# Side-chain replacements in a minibinder against a DUF721 domain-containing protein

A leucine near the N terminus, set in a helical stretch rich in leucine, serine and arginine, is the most distinctive residue of this site. It belongs to the target, a DUF721 domain-containing protein from Acidobacteriaceae, of which the sequence here may be a single domain.

Target sequence: MQNMRDILRGSLGRSLRELPDEDRLAAAWPVACGAALAGHGEVLHLDAERVLHVRVAGSEWMKQFLHMRSALANDLARIAAVRFNGIHFEEREVCGHGLARHPQNPRRSKR

Starting design, a 76-residue minibinder with three helices: MNAESEEEELELEFFIRLLVRRIMREAPDASIEEIVELIAEVVREEFGVDIDEDLRRRVRRVIDAELRRYARRHSQ

Computed backbone of the complex, before any changes:
């Protein structure tokens, strides 16, 4: 209980002066999108090329976010006070440890 | 409403959301009431506002939104 308060107070000291760009962009995401859209996209990380990676919940939402990409990038930069090189939207690309092969069902061809 | 007041409101909303996300990651065992009171205290110190029921309600609304986002991610 008190350990949590001490940890949070230490974090606040850093928050008042220096916040990581990635954390600032993630917190700005709902403010830029609005509540209705924010839940359909998730900020994953800011890469070394300073491109923000956002996972999108499905192909319909992908179309919506792509249509708004420039406006969202501008709003995020303004709200978070962070310069970055744009947004890359991706749809559920991460599947555990990156397995490419599917378990095949070899029994379907038995007859 | 003027541009300065609108910018202060956006800055406050952004700050609350940043704190909520950080606390939920770092202290998952904290109760919602503990989180609300801690954030309210931090906001008072940073923005000079009084801790009142409007602030607490605002913080709780952000926590609620984050919990719903978390639940959606794990239900898909």
């Amino acid at each position: 209980m008190q350990n949590m308060r001490d940890i949070l107070r230490g974090s606040l000291g850093r928050s008042l002066r220096e916040l990581p760009d990635e954390d600032r962009l993630a917190a700005a995401w709902p403010v830029a999108c609005g509540a209705a859209l924010a839940g359909h996209g998730e900020v994953l990380h800011l890469d070394a090329e300073r491109v923000l990676h956002v996972r999108v919940a499905g192909s319909e939402w992908m179309k919506q976010f792509l249509h708004m990409r420039s406006a969202l990038a501008n709003d995020l930069a303004r709200i978070a006070a962070v310069r970055f090189n744009g947004i890359h939207f991706e749809e559920r690309e991460v599947c555990g440890h990156g397995l490419a092969r599917h378990p095949q069902n070899p029994r379907r061809s038995k007859r | 409403m003027n541009a300065e007041s609108e910018e202060e409101e956006l800055e406050l909303e952004f700050f609350i959301r940043l704190l909520v996300r950080r606390i939920m990651r770092e202290a998952p065992d904290a109760s919602i009431e503990e989180i609300v009171e801690l954030i309210a205290e931090v906001v008072r110190e940073e923005f000079g506002v009084d801790i009142d029921e409007d602030l607490r309600r605002r913080v709780r609304r952000v926590i609620d939104a984050e919990l719903r986002r978390y639940a959606r991610r794990h239900s898909q």

That leucine is target Leu16. All structures and outcomes here come from computation, and no affinity has been measured. Each trial makes one or two replacements in the baseline, meaning the best design so far, and is compared with it.

## Trial 1: p.Gln76Thr

With p.Gln76Thr, the design is a comparable predicted binder, so the start remains the baseline. The starting design has no reliable placement on the target. Its last residue sits in a loop, and the shorter threonine there makes no consistent target contact.

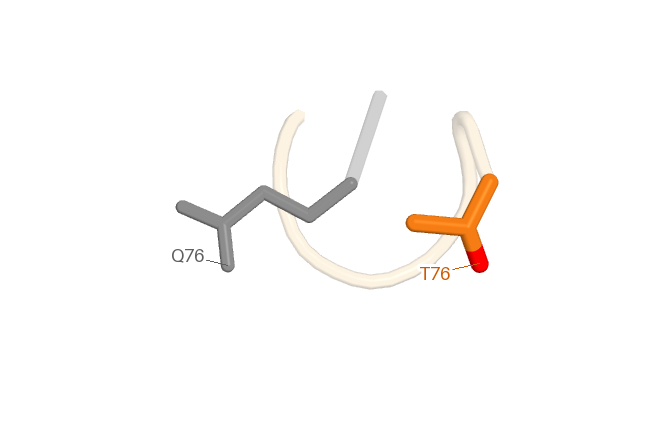
The p.Gln76Thr site, with the old binder overlaid on the new pose, shows the old side chain in gray and the new in orange, with no target residue (blue in close-ups) near enough to draw. These views use one predicted model apiece and draw its polar contacts as dashes; the discussion ignores those that don't recur across predictions.

## Trial 2: p.Arg21Asn + p.Gln76Glu

The pair p.Arg21Asn + p.Gln76Glu leaves predicted binding about the same and is not kept. It removes a positive charge from binder helix 1 and adds a negative one to the tail. Neither version docks convincingly, so there are no contacts to compare.

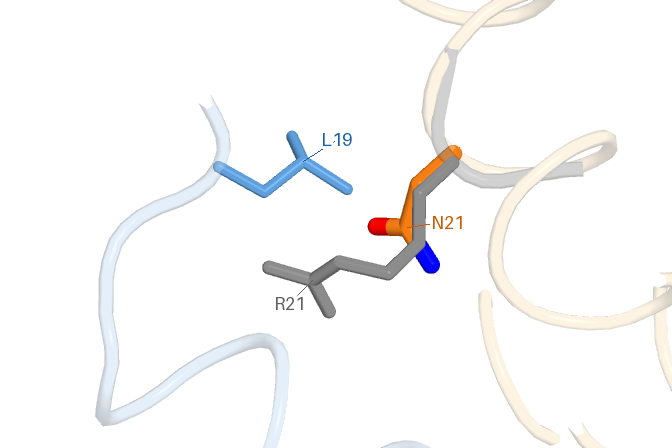
Binder p.Arg21Asn beside target Leu19, with the old binder overlaid on the new pose.

## Trial 3: p.Phe14Lys

The p.Phe14Lys variant is a poorer predicted binder and is dropped. An aromatic ring on binder helix 1 becomes a flexible, charged chain. Losing hydrophobic surface may be the cost, but without a dependable pose for either design, contacts cannot confirm that.

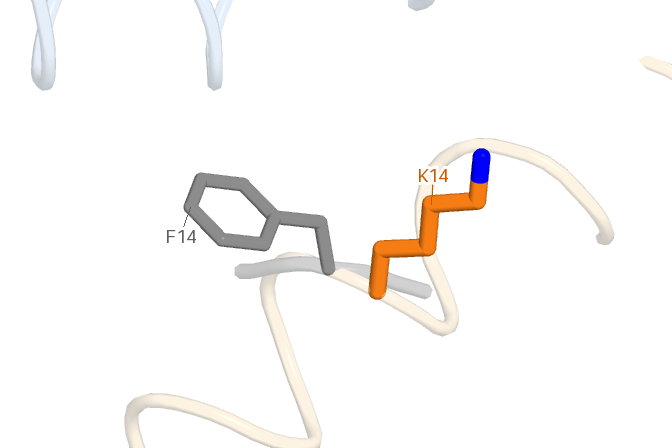
Binder p.Phe14Lys, with the old binder overlaid on the new pose and no target residue in range.

## Trial 4: p.Gln76Val

Making p.Gln76Val gives neither a better nor a poorer predicted binder, and the baseline stays. The valine finds no lasting partner on the target. Polar and hydrophobic replacements fare alike here, which suggests that the tip of the binder's tail matters little.

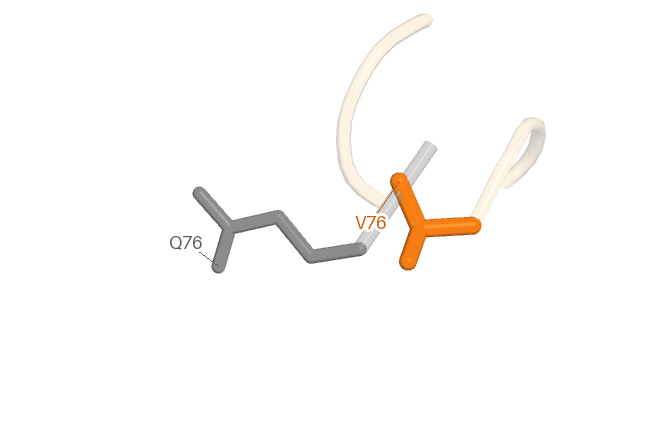
Binder p.Gln76Val, with the old binder overlaid on the new pose and no target residue close enough to show.

## Trial 5: p.Arg22Leu + p.Leu38Ile

Together, p.Arg22Leu + p.Leu38Ile make a far better predicted binder, which becomes the baseline. There is now a defined pose, in which Leu22 on binder helix 1 rests against target Ser15, Leu16 and Leu19. Ile38, on binder helix 2, has no consistent target contact.

A leucine can bury itself among the target's leucines, whereas arginine would bring a charge that prefers water. That makes position 22 the likelier explanation, but neither replacement is tested alone, and Ile38 could contribute through the binder's own packing.

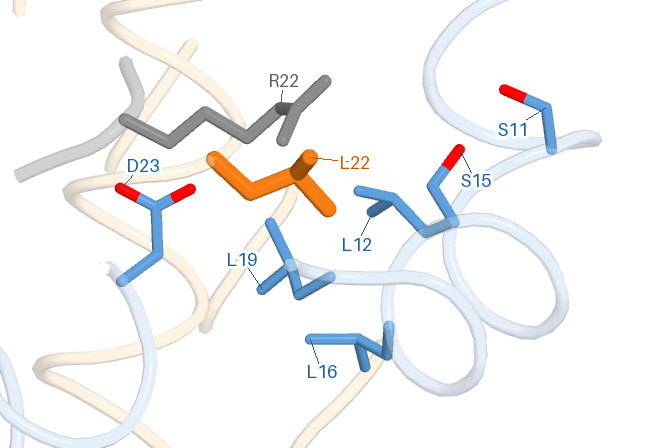
Binder p.Arg22Leu among target Ser11, Leu12, Ser15, Leu16, Leu19 and Asp23.

## Trial 6: p.Ile23Leu

Predicted binding is essentially unchanged by p.Ile23Leu, so isoleucine stays. Ile23 on binder helix 1 only grazes target Leu8, and leucine has no regular target contact. The two side chains match in size and hydrophobicity, and that glancing contact appears dispensable.

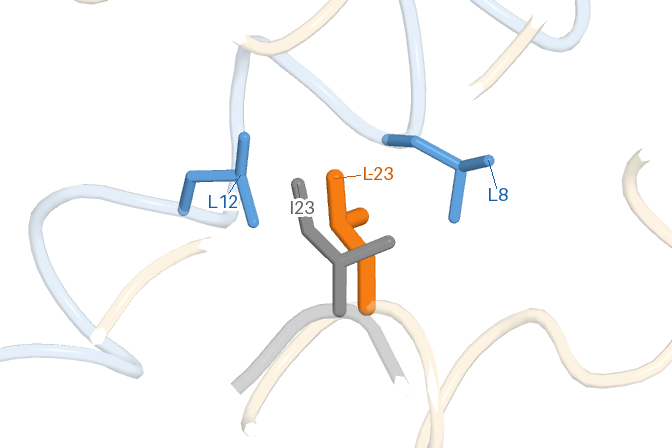
Binder p.Ile23Leu with target Leu8 and Leu12.

## Trial 7: p.Leu18His

A far poorer predicted binder results from p.Leu18His, and it is discarded. In the baseline, Leu18 on binder helix 1 nestles against target Leu16, Leu19, Arg24 and Ala27. With histidine, the binder can no longer be placed reliably. A polar ring probably suits this largely nonpolar patch badly, because burying it leaves its nitrogens short of hydrogen-bond partners.

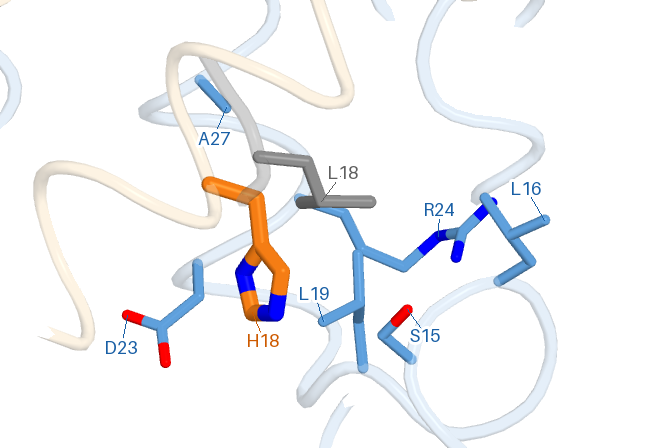
Binder p.Leu18His with target Ser15, Leu16, Leu19, Asp23, Arg24 and Ala27.

## Trial 8: p.Glu26Lys

The charge reversal p.Glu26Lys yields a similar predicted binder and is not adopted. Neither side chain at this helix 1 position holds a target contact. Elsewhere, binder Arg21 shifts from target Ala27 to Asp23, and binder Phe14 loses its packing against target Arg24, with no evident net effect.

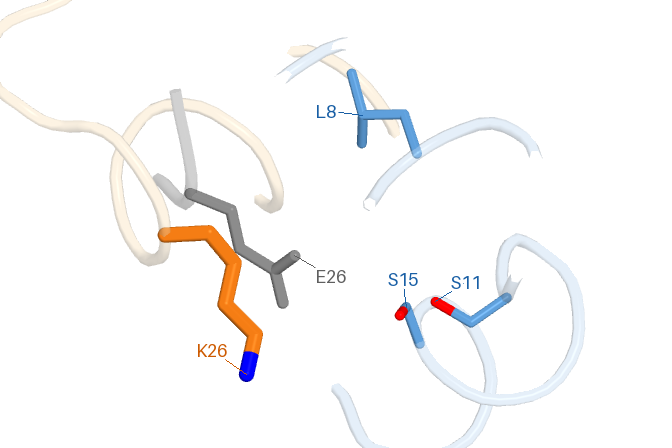
Binder p.Glu26Lys near target Leu8, Ser11 and Ser15.

## Trial 9: p.Phe15Asn + p.Arg73Glu

Combining p.Phe15Asn + p.Arg73Glu produces a poorer predicted binder, so the baseline stands. Phe15 on binder helix 1 lies against target Leu16, which the smaller, polar asparagine hardly reaches. Arg73 on binder helix 3 forms a salt bridge with target Glu42, whereas glutamate puts two negative charges close together. Lost packing, repulsion or both could account for the result.

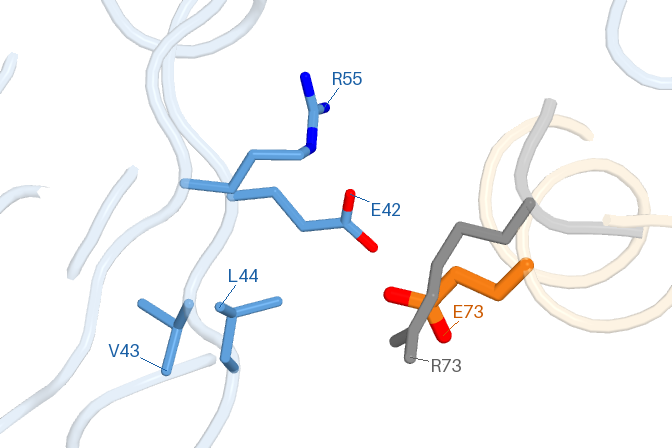
Binder p.Arg73Glu with target Glu42, Val43, Leu44 and Arg55.

## Trial 10: p.Ile23Ala

With p.Ile23Ala, the design is a poorer predicted binder and is set aside. Both side chains just brush target Leu8. The variant even gains contacts, with binder Glu26 meeting target Ser11 and binder Glu41 forming a salt bridge to target Arg9, so the contacts do not explain the decline. Since leucine is tolerated, hydrophobic bulk here may support the binder's fold.

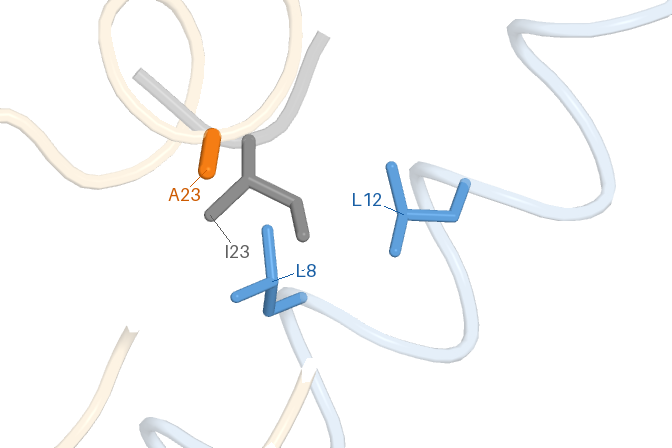
Binder p.Ile23Ala beside target Leu8 and Leu12.

## Trial 11: p.Leu19Met + p.Arg73Glu

The variant p.Leu19Met + p.Arg73Glu is a poorer predicted binder, and neither replacement is kept. On helix 1, the binder's Leu19 contacts target Leu12 and Leu16, while methionine retains only Leu12. Binder Glu73 again sits near the like charge of target Glu42. As in trial 9, reduced coverage of target Leu16 cannot be separated from possible repulsion.

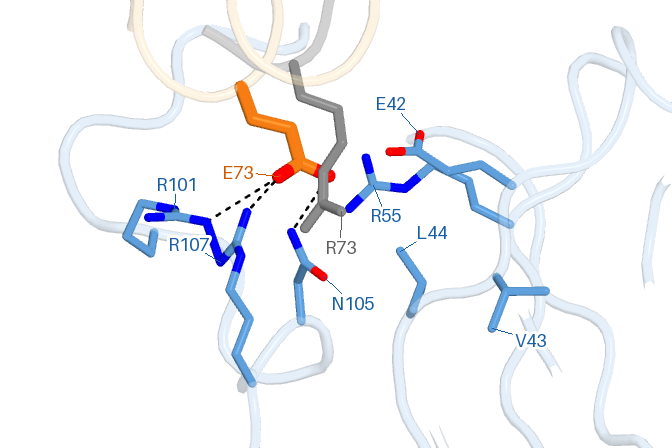
Binder p.Arg73Glu with nearby target residues including Glu42, Val43, Leu44 and Arg55.

## Trial 12: p.Arg57Glu + p.Arg69Leu

After p.Arg57Glu + p.Arg69Leu, predicted binding is about level, and the baseline is retained. Both sit on binder helix 3, where position 57 has no persistent target contact either way. Binder Arg69 leans on target Glu42, whereas leucine only skims target Pro30, Ala38 and Gly39. Binder Glu26 gains a hydrogen bond to target Ser15, and binder Arg17 loses contact with target Ala27. These shifts may be minor or may cancel.

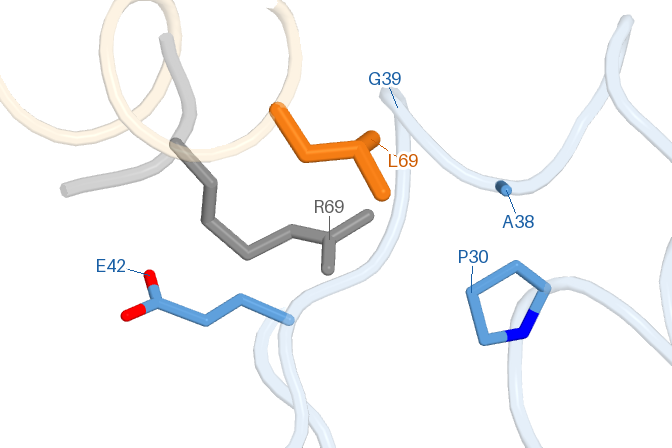
Binder p.Arg69Leu with target Pro30, Ala38, Gly39 and Glu42.

## Trial 13: p.Leu18Asp

Introducing p.Leu18Asp makes a far poorer predicted binder, so leucine stays. Its packing against target Leu16, Leu19, Arg24 and Ala27 gives way to an uncertain pose. Aspartate is short and costly to strip of water, and the nearby target arginine apparently cannot compensate. Taken with histidine, this points to a need for a nonpolar side chain at binder position 18.

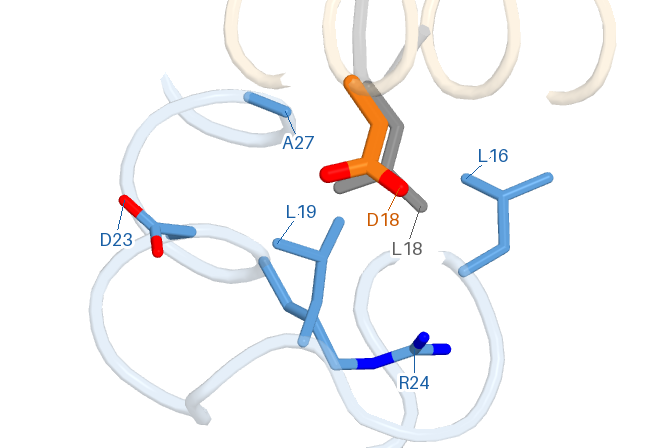
The p.Leu18Asp variant overlaid on the earlier design's pose, with target Leu16, Leu19, Asp23, Arg24 and Ala27.

## Trial 14: p.Glu26Tyr

The design carrying p.Glu26Tyr is a poorer predicted binder and goes no further. Where glutamate has no stable contact, tyrosine lightly touches target Met4. Binder Phe15 picks up target Leu12, but binder Phe14 loses target Arg24 and binder Leu22 loses target Leu16. Lysine is tolerated here, so the bulky ring disturbing the seating of helix 1 is a likelier cause than the missing negative charge.

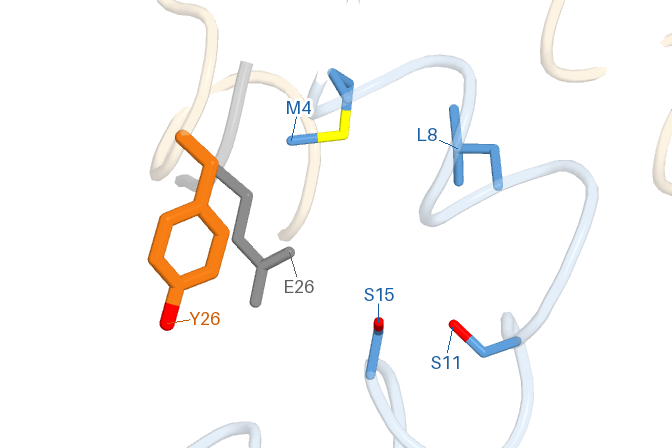
Binder p.Glu26Tyr with target Met4, Leu8, Ser11 and Ser15.

## Trial 15: p.Ile38Val

An equivalent predicted binder comes from p.Ile38Val, and isoleucine is retained. Valine on binder helix 2 settles against target Arg5 and Leu8, where the baseline's isoleucine has no regular contact. Either branched side chain seems adequate, and added contacts need not improve a prediction.

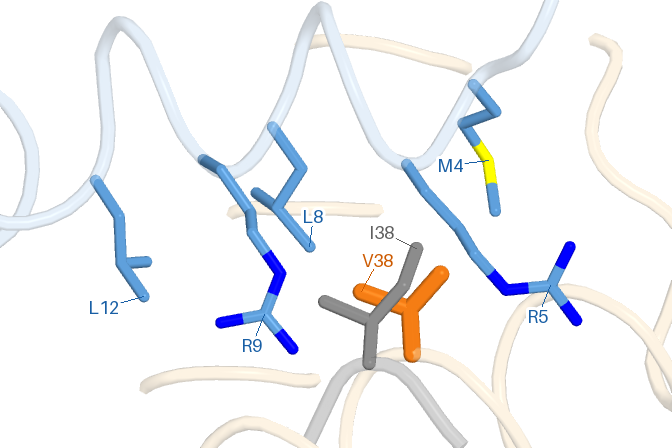
Binder p.Ile38Val with target Met4, Arg5, Leu8, Arg9 and Leu12.

## Trial 16: p.Leu19Phe + p.Arg73Gln

The pair p.Leu19Phe + p.Arg73Gln makes little difference to predicted binding and is not carried forward. Binder Phe19 preserves the leucine's contacts with target Leu12 and Leu16. Binder Gln73 gives up the salt bridge and scarcely meets target Glu42. Unless phenylalanine masks a loss, that bridge is dispensable, which suggests that its absence alone does not explain trials 9 and 11.

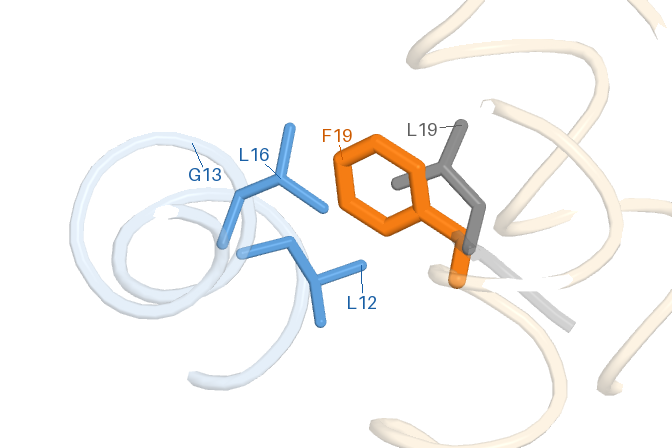
Binder p.Leu19Phe with target Leu12, Gly13 and Leu16.

## Trial 17: p.Arg17Ile

With p.Arg17Ile, the design is a far better predicted binder and becomes the baseline. Both side chains, on binder helix 1, lie against target Ala27 and Pro30. Those residues offer no charge to pair with arginine, so a compact hydrophobic side chain plausibly fits them better.

Elsewhere, binder Arg21 gains a hydrogen bond to the backbone of target Ala26, and binder Glu26 gains one to target Ser15, while binder Leu18 loses contact with target Arg24. Some of the benefit may therefore come from the helix settling differently.

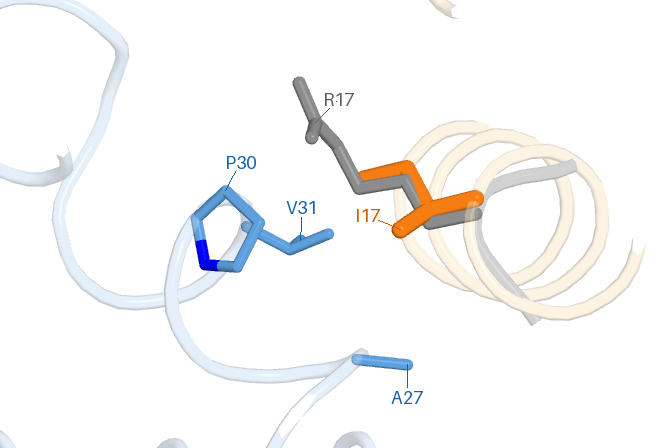
Binder p.Arg17Ile with target Ala27, Pro30 and Val31.

## Trial 18: p.Val42Met

The replacement p.Val42Met gives a better predicted binder and is kept. Valine on binder helix 2 makes no sustained target contact, but the longer, flexible methionine reaches target Leu12. Binder Leu22 loses its own contact with that leucine, so the gain may reflect helix 2 taking a larger share of the hydrophobic interface.

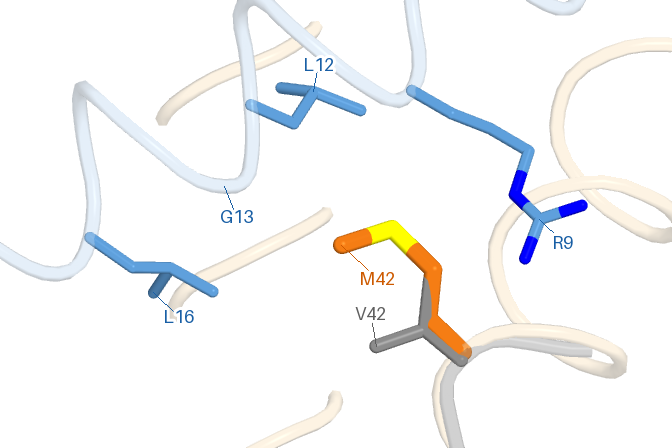
Binder p.Val42Met with target Arg9, Leu12, Gly13 and Leu16.

## The final design and what the target wants

The best design overall carries p.Arg17Ile + p.Arg22Leu + p.Leu38Ile + p.Val42Met. It is a far better predicted binder than the start and has a confidently modelled interface.

Final sequence: MNAESEEEELELEFFIILLVRLIMREAPDASIEEIVEIIAEMVREEFGVDIDEDLRRRVRRVIDAELRRYARRHSQ

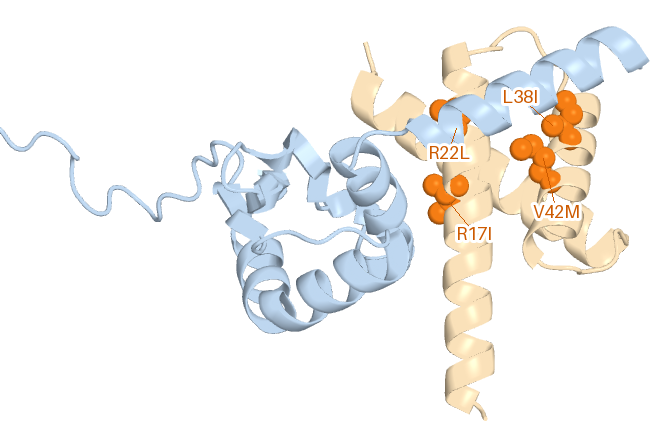
The whole final complex, with the target pale blue, the binder pale orange and side chains that differ from the start as orange spheres.

The predictions favor a hydrophobic face on binder helix 1. Leu18 is central, covering target Leu16, Leu19 and Ala27, while binder Phe15, Leu19 and Leu22 also gather around target Leu16. Binder Ile17 supplies a compact nonpolar match for target Ala27 and Pro30, and binder Phe14 spreads its ring over target Arg24, Ala27, Ala28, Ile79 and Ala80. On helix 2, position 42 benefits from methionine's reach toward target Leu12.

Complementary charges surround this core. Binder Glu7 pairs with target Arg78, binder Arg25 with target Asp23, binder Glu41 with target Arg5 and Arg9, binder Glu45 with target Arg9, and binder Arg73 with target Glu42. No trial isolates the value of these bridges.

The predictions argue most strongly against polar or charged side chains at binder position 18, and also against lysine at 14, alanine at 23 and tyrosine at 26. Glutamate at 73, asparagine at 15 and methionine at 19 are suspect, though tested only in pairs. Overall, they favor keeping the target's leucines and its alanine and proline patch covered by nonpolar side chains, with charges left at the rim.